# Exploring an antibody interface with a DUF7718 protein

The target was a DUF7718 domain-containing protein from Chloroflexota.

Target sequence: MTEREFLIYLDPETRLCRYRHYHVSDGKEITEFRIQLEVLVKGEWYAVVRYDTAHGTPHRDILHPNGEQTKDWFEGYSVADVLTIGQSDIMENWPSYRDRFIKEMKK

Starting antibody Fv, numbered sequentially along each chain: VH: EVQLQESGAELVRPGTSVKMSCKAAGYTFTDYDIGWVKQRPGHGLEWIGDIDPENGETNYNEKFKGKATLTADTSSSTAYMQLSSLTSEDSALYYCARRQWSTGPTIDYWGQGTLVTVSA VL: DIVMTQSPASLSASVGETVTITCRASENIPFFLTWYQQKQGKSPQLLVYNGNQRAEGVPSRFSGSGSGTQFSLKINSLQPEDFGSYYCQHVDFFSSTFGTGTKLEIK

The predicted pose of the binder on its target:
């Protein structure tokens, strides 16, 4: 079993948005993961979107400044497929996720 | 200073095997993966596989399964690649390379290469 | 298997010119696109990782960009030491693929 964790800044010049990655593999496949988009606002890092395998079924959490979250379950999907979906979603949509979260904080 | 020192050139005959080495220095050997890369003129770079020295786990390019065998010896901080059933297509320069994970899986240091020439 | 195709395969340019090398993936890839520089007779060296992040010691005249299936490496104001071969690479957690390569020659 191999564990890997790392961070990638999505905006390397300003470093206000980052991708946090954790996974476990058995040498053949990914068995667990947790990936999330984090945004720095007023000196504090907030998780904005998370994909993980907690509770045995892969899912996405949409996180809000007020502490609420929406869960989307990926029943019938493999762990590896959801990891790829989540990475692509975060890479393609992180500015929209950031803007939504910041707009919500101002309310 | 990170260094990867590969073993010397090999002149070998078809149908035999060769085993080359990659000695690591300047870092904790078990903290990083070692990858192997083939380069022939006109063919660019081909990934062969990699090994995690801490637990011996390997990943191979399907093209090289059965051809290449990767091992590591943590007591000597040395990674090895064995190529079997050599043919002229195996004549190439072979690099070992260190893969780091702290900013994603990237190769940050390369050895100088081991030249293998397969000749009747 | 993902195929990484670089263009052009070879390029002639003068010192002081600006050039762009492209790398196309056969499928969408989320993050792990890396560029290496290989000078004649030398080992490859890390140049840009995660699409747009320069490795330590790499001059600011090198910049990477792109996402999804289309990636570019731009070299502003070419210097004599920049001539050589350039390779992109995509890494999956269990495999990786190098691009077809681009040779940059002095005009």
């Amino acid at each position: 079993m191999t564990e890997r964790e790392f961070l990638i800044y999505l905006d390397p010049e300003t470093r206000l948005c980052r991708y946090r990655h954790y996974h476990v593999s058995d040498g053949k496949e990914i068995t667990e993961f947790r990936i999330q988009l984090e945004v720095l606002v007023k000196g504090e890092w907030y998780a904005v979107v998370r994909y993980d395998t907690a509770h045995g079924t892969p899912h996405r959490d949409i996180l809000h400044p007020n502490g609420e979250q929406t869960k989307d379950w990926f029943e019938g999907y493999s762990v590896a497929d959801v990891l790829t979906i989540g990475q692509s979603d975060i890479m393609e949509n992180w500015p929209s996720y950031r803007d939504r979260f910041i707009k919500e904080m101002k309310k | 200073e990170v260094q990867l020192q590969e073993s010397g050139a090999e002149l070998v005959r078809p149908g035999t095997s060769v085993k080359m080495s990659c000695k690591a220095a300047g870092y904790t050997f078990t903290d990083y993966d070692i990858g192997w890369v083939k380069q022939r003129p006109g063919h660019g770079l081909e990934w062969i596989g990699d090994i995690d020295p801490e637990n011996g786990e390997t990943n191979y390019n399907e093209k090289f399964k059965g051809k290449a065998t990767l091992t590591a010896d943590t007591s000597s901080s040395t990674a090895y690649m064995q190529l079997s059933s050599l043919t002229s297509e195996d004549s190439a320069l072979y690099y070992c390379a260190r893969r780091q994970w702290s900013t994603g899986p990237t190769i940050d240091y390369w050895g100088q290469g081991t030249l293998v020439t397969v000749s009747a | 298997d993902i195929v990484m195709t670089q263009s052009p395969a070879s390029l002639s340019a003068s010192v002081g010119e600006t050039v762009t090398i492209t790398c196309r993936a056969s499928e969408n890839i989320p993050f792990f696109l890396t560029w290496y520089q290989q000078k004649q007779g030398k080992s490859p060296q890390l140049l840009v990782y995660n699409g747009n992040q320069r490795a330590e010691g790499v001059p600011s005249r090198f910049s990477g960009s792109g996402s999804g299936t289309q990636f570019s490496l731009k070299i502003n104001s070419l210097q004599p030491e920049d001539f050589g071969s350039y390779y992109c690479q995509h890494v999956d957690f269990f495999s990786s693929t190098f691009g077809t390569g681009t040779k940059l020659e002095i005009k």

Nothing here was measured: every structure and every effect on binding is a prediction.

## Mutant 1: heavy-chain T103→F, light-chain F32→I and Q53→L

Heavy-chain T103 grazed the target's F6–I8 strand. Light-chain F32 rested against target F6 and I8, while Q53 hydrogen-bonded to the Y9 backbone and touched P12.

This mutant looked like a worse predicted binder than the parent sequence. F103 reached target Y9, but I32 had no steady contact and L53 kept only P12. The lost ring and hydrogen bond probably outweighed the gain.

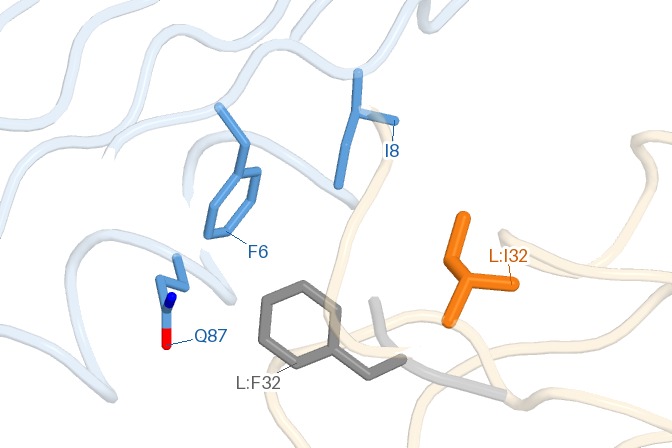
Light-chain F32→I near target F6, I8 and Q87, with the old side chain gray, the new one orange and target residues blue. Throughout, dashed lines are the polar contacts of just the one model drawn; the text goes by what most predictions agree on, which may be fewer bonds.

## Mutant 2: heavy-chain N55→I, light-chain N50→Q and Q53→V

Heavy-chain N55 hydrogen-bonded to target T2. In light-chain CDR-L2, N50 lay against target I8 and Q53 bonded to the Y9 backbone.

The antibody's modelled hold loosened. Q50 still met I8 and V53 met P12, but I55 only brushed T2. Isoleucine and valine side chains cannot form hydrogen bonds, which likely mattered here.

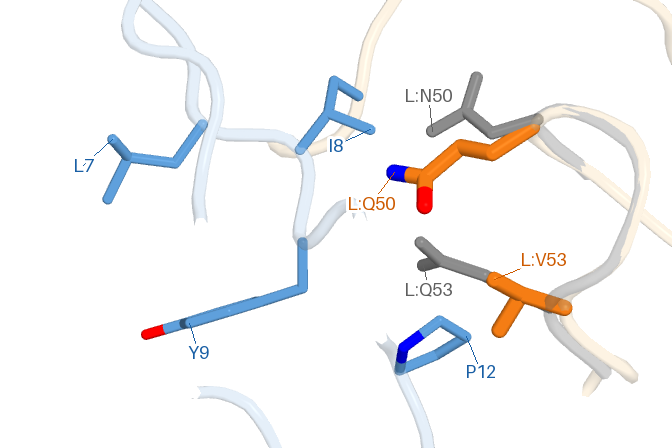
Light-chain Q53→V and N50→Q beside target L7, I8, Y9 and P12.

## Mutant 3: heavy-chain G104→K, light-chain N50→S and F94→L

Heavy-chain G104 skimmed target F6. Light-chain N50 touched target I8, and F94 spread across S25 and the G27–I30 loop.

Together, the changes were a large setback for predicted binding, and the complex could not be modelled reliably. Lysine may have crowded CDR-H3, or leucine covered too little of the target loop.

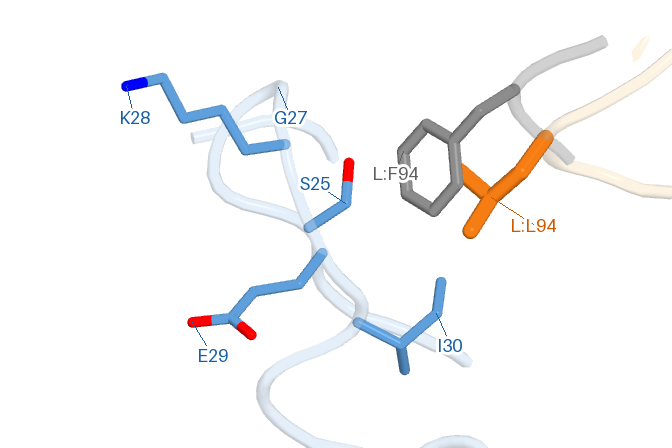
Light-chain F94→L laid onto the parent pose, with target S25 and G27–I30.

## Mutant 4: light-chain F93→L

In CDR-L3, light-chain F93 bridged the target's strand residues H21 and H23, loop residue I30 and helix residue L83.

Under this change, computed affinity went down. Leucine kept H23 and I30 but lost H21 and L83, suggesting it was too small to span the patch.

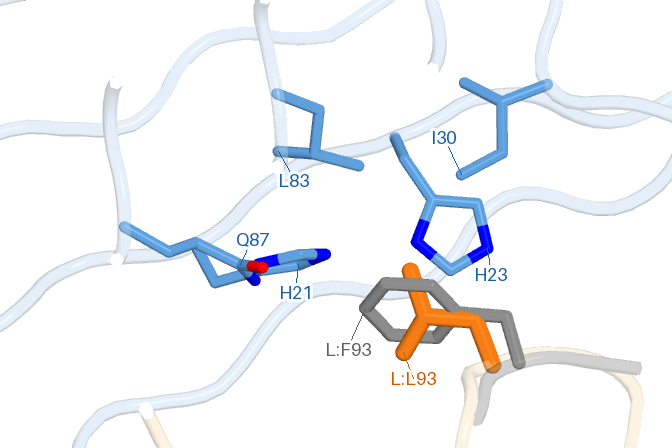
Light-chain F93→L among target H21, H23, I30, L83 and Q87.

## Mutant 5: light-chain V91→I

Light-chain V91, also in CDR-L3, had no lasting contact with the target.

The change had a neutral influence on predicted binding and was not kept. Isoleucine also stayed clear of the target, so its extra carbon apparently mattered little.

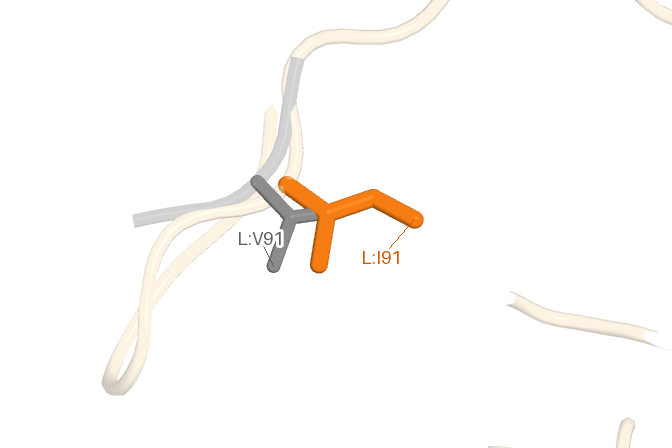
Light-chain V91→I, with no target residue close enough to draw.

## Mutant 6: heavy-chain D33→L and G104→S, light-chain F93→Y

Heavy-chain D33 formed a salt bridge with target R4, and G104 sat at the edge of F6. Light-chain F93 covered the patch around target H23.

This mutant was expected to lose much of its affinity, and no dependable pose emerged. Removing a negative charge beside R4 was a plausible cause, though the other changes may have contributed.

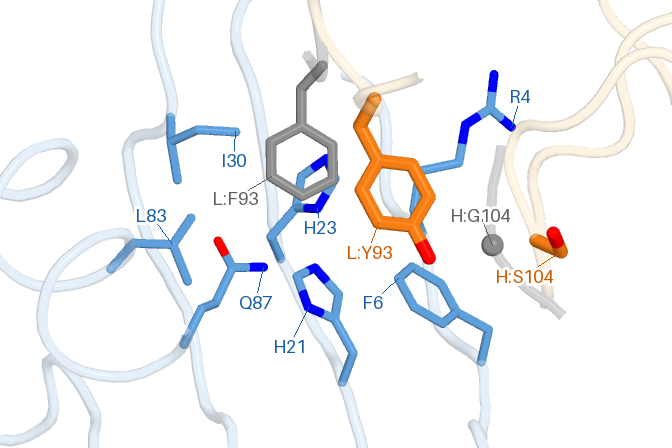
Light-chain F93→Y and heavy-chain G104→S laid onto the parent pose, near target R4, F6, H21, H23 and I30.

## Mutant 7: heavy-chain S102→W, light-chain Q53→N and F93→L

Heavy-chain S102, in CDR-H3, lightly touched target F6 and L7. Light-chain Q53 bonded to the target's Y9 backbone, and F93 contacted H21, H23, I30 and L83.

This mutant looked like a better predicted binder and became the parent sequence. W102 made a backbone-to-backbone hydrogen bond with target L7, N53 preserved the Y9 bond, and L93 again met just H23 and I30. Heavy-chain P105 also gained contact with target F6, and light-chain P30 with T84. Since F93→L alone had hurt, the benefit probably came from one or both of its companions.

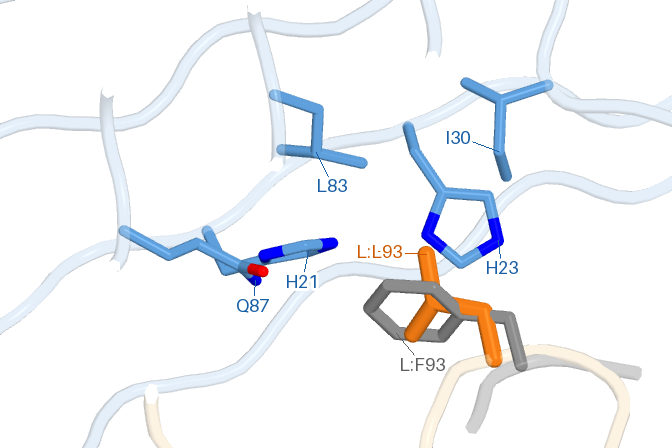
Light-chain F93→L with target H21, H23, I30, L83 and Q87.

## Mutant 8: heavy-chain D33→N, light-chain N28→K and L93→A

Heavy-chain D33 paired with target R4. Light-chain N28 hydrogen-bonded to S88 on the target helix, and L93 nestled against H23 and I30.

The predicted hold loosened sharply, leaving no trustworthy pose. Asparagine has aspartate's shape without its charge, so R4 was again a suspect, but losing N28 or shrinking L93 could also explain the result.

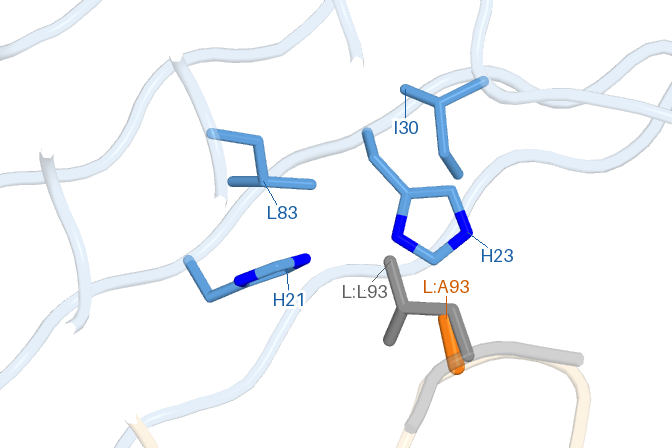
Light-chain L93→A laid onto the parent pose, with target H21, H23, I30 and L83.

## Mutant 9: light-chain I29→G, G51→A and V91→Y

These residues sat one in each light-chain CDR, and none touched the target consistently.

Introduced together, the changes improved predicted binding and were carried forward. G29 just reached target S88, while A51 and Y91 made no steady contact. The heavy-chain W102 bond to target L7 disappeared, as did the contacts of light-chain P30 with T84 and L93 with I30. The contacts did not explain the gain; perhaps the loops settled into more suitable shapes.

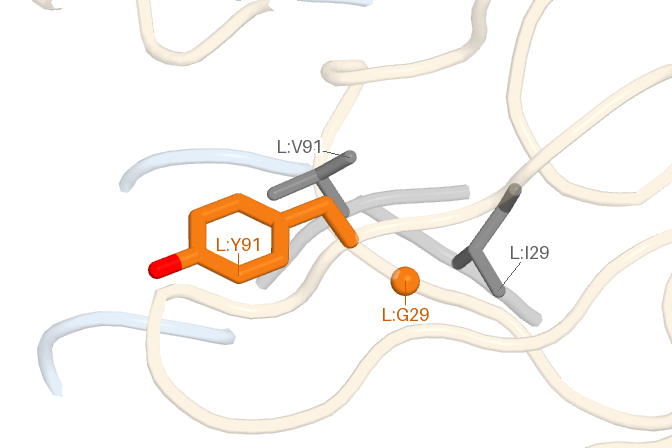
Light-chain I29→G and V91→Y, with no target residue near enough to show.

## Mutant 10: heavy-chain W101→K

The ring of heavy-chain W101, in CDR-H3, lay across target R4, F6 and H23.

Computed affinity fell steeply, and the antibody could not be placed with confidence. Lysine lacks the broad, flat face that likely suited these residues, and its positive charge may have repelled R4.

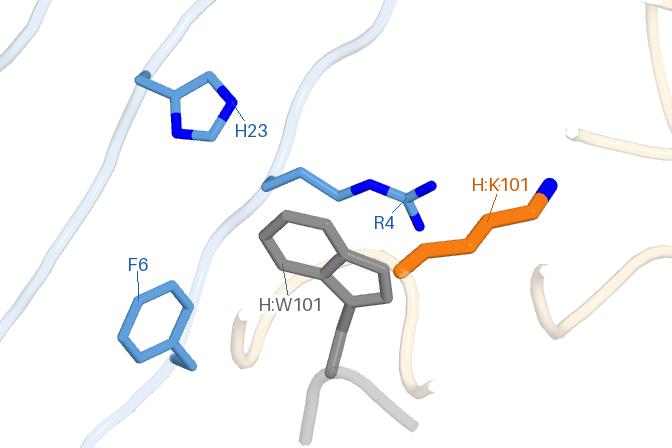
Heavy-chain W101→K laid onto the parent pose, with target R4, F6 and H23.

## Mutant 11: light-chain L93→I

In the parent sequence, light-chain L93 now leaned only on target H23.

The change disfavored binding in the model, even though isoleucine touched both H23 and I30. Contacts alone did not account for this, but branching next to the backbone may have strained CDR-L3.

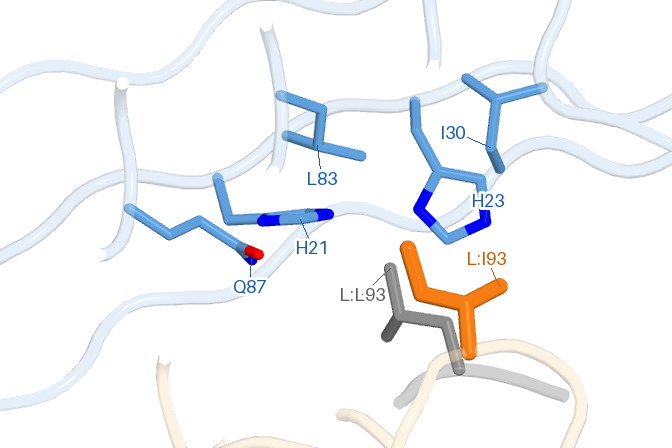
Light-chain L93→I near target H21, H23, I30, L83 and Q87.

## Mutant 12: heavy-chain E54→S

Heavy-chain E54, in CDR-H2, made no stable target contact.

The mutant was predicted to gain affinity and became the parent sequence. Serine made no stable contact either, so the effect seemed indirect. Shedding a negative charge may have eased repulsion from nearby acidic residues.

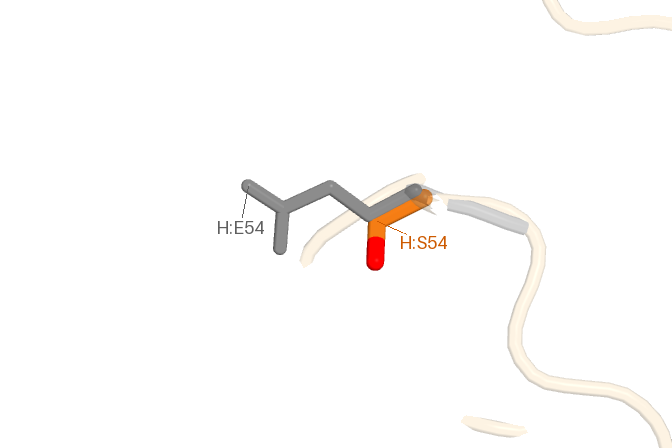
Heavy-chain E54→S, with no target residue within drawing distance.

## Mutant 13: light-chain G29→F

Light-chain G29, in CDR-L1, brushed T84 on the target helix.

This mutant looked like a far worse predicted binder than the parent sequence. Phenylalanine found no steady partner, and light-chain N52 lost its hydrogen bond to the target's L10 backbone. The bulky ring may have distorted the loop and shifted the light chain.

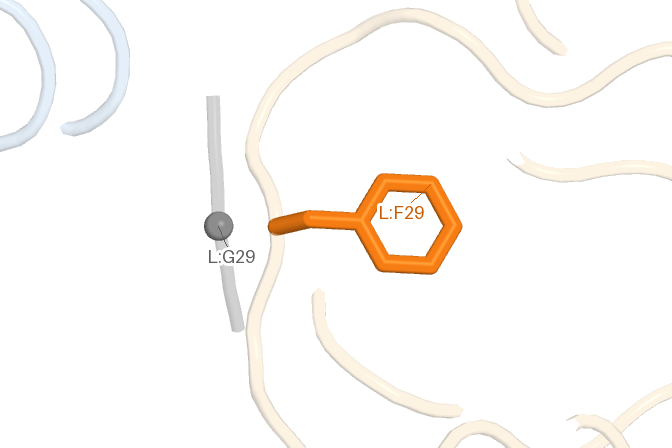
Light-chain G29→F with the parent laid onto the new pose and no target residue close enough to draw.

## Mutant 14: light-chain F32→L

Light-chain F32, in CDR-L1, pressed against target F6 and I8.

With leucine there, the modelled hold loosened greatly. L32 met M91 on the target helix instead, and heavy-chain N55 lost its bond to T2. Isoleucine had also let go of F6 and I8 in mutant 1, suggesting that this hydrophobic patch needs a ring's reach.

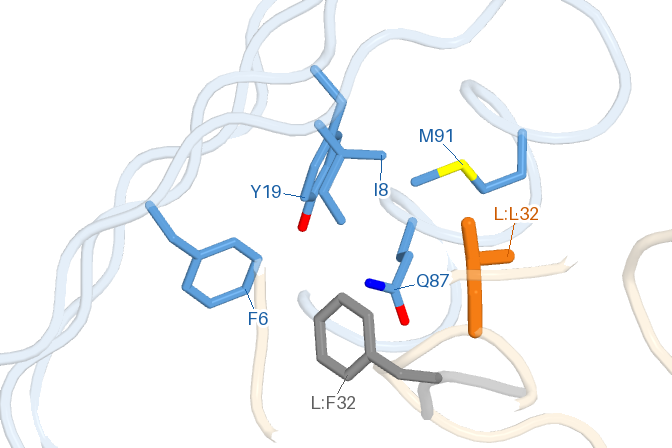
Light-chain F32→L among target F6, I8, Y19, Q87 and M91.

## Mutant 15: light-chain F94→Y

Light-chain F94 lay along target K28, E29 and I30.

Tyrosine was a setback for predicted binding. It kept E29 and I30 and hydrogen-bonded to the I30 backbone, but lost K28. The new bond may not have repaid the cost of stripping water from the hydroxyl.

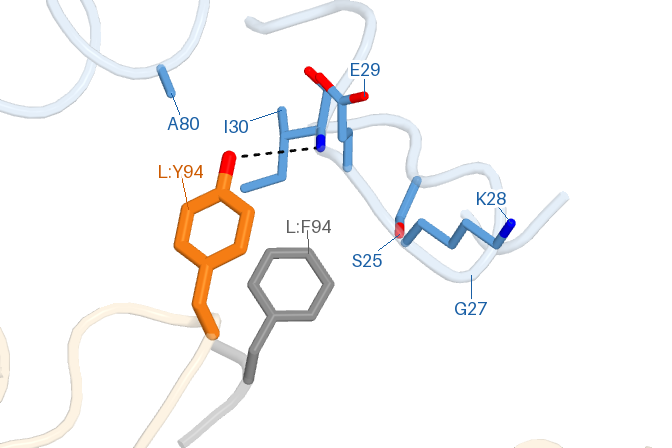
Light-chain F94→Y beside target S25, G27–I30 and A80.

## What this target wants from a binder

Mutant 12 was the best design, predicted to bind far better than the start and with a confidently modelled interface. It carried heavy-chain E54→S and S102→W, plus light-chain I29→G, G51→A, Q53→N, V91→Y and F93→L.

Its sequence: VH: EVQLQESGAELVRPGTSVKMSCKAAGYTFTDYDIGWVKQRPGHGLEWIGDIDPSNGETNYNEKFKGKATLTADTSSSTAYMQLSSLTSEDSALYYCARRQWWTGPTIDYWGQGTLVTVSA VL: DIVMTQSPASLSASVGETVTITCRASENGPFFLTWYQQKQGKSPQLLVYNANNRAEGVPSRFSGSGSGTQFSLKINSLQPEDFGSYYCQHYDLFSSTFGTGTKLEIK

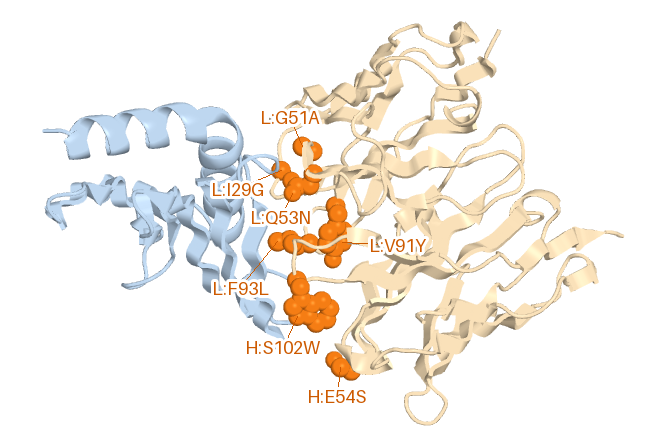
The final complex, with the target pale blue, the antibody pale orange and changed side chains as orange spheres.

The predictions favored aromatic rings at heavy-chain W101, over target R4, F6 and H23, and at light-chain F32, over F6 and I8. Light-chain 94 did best as phenylalanine against the target's K28–I30 loop. Light-chain 93 suited a sizeable hydrophobic residue beside target H23: phenylalanine beat leucine early on, and leucine later beat isoleucine.

Polar partners surrounded this core. Heavy-chain D33 and D52 formed salt bridges with target R4, and N55 bonded to T2. Light-chain N52 and N53 bonded to the target's L10 and Y9 backbones, while R54 paired with E13. Where tested, these roles were probed only alongside other changes, so keeping acids and amides there is an inference.

The predictions argued against replacing those rings, adding a hydroxyl at light-chain 94 or placing phenylalanine at light-chain 29. They also favored serine over glutamate at heavy-chain 54, a reminder that residues with no steady target contact can still matter.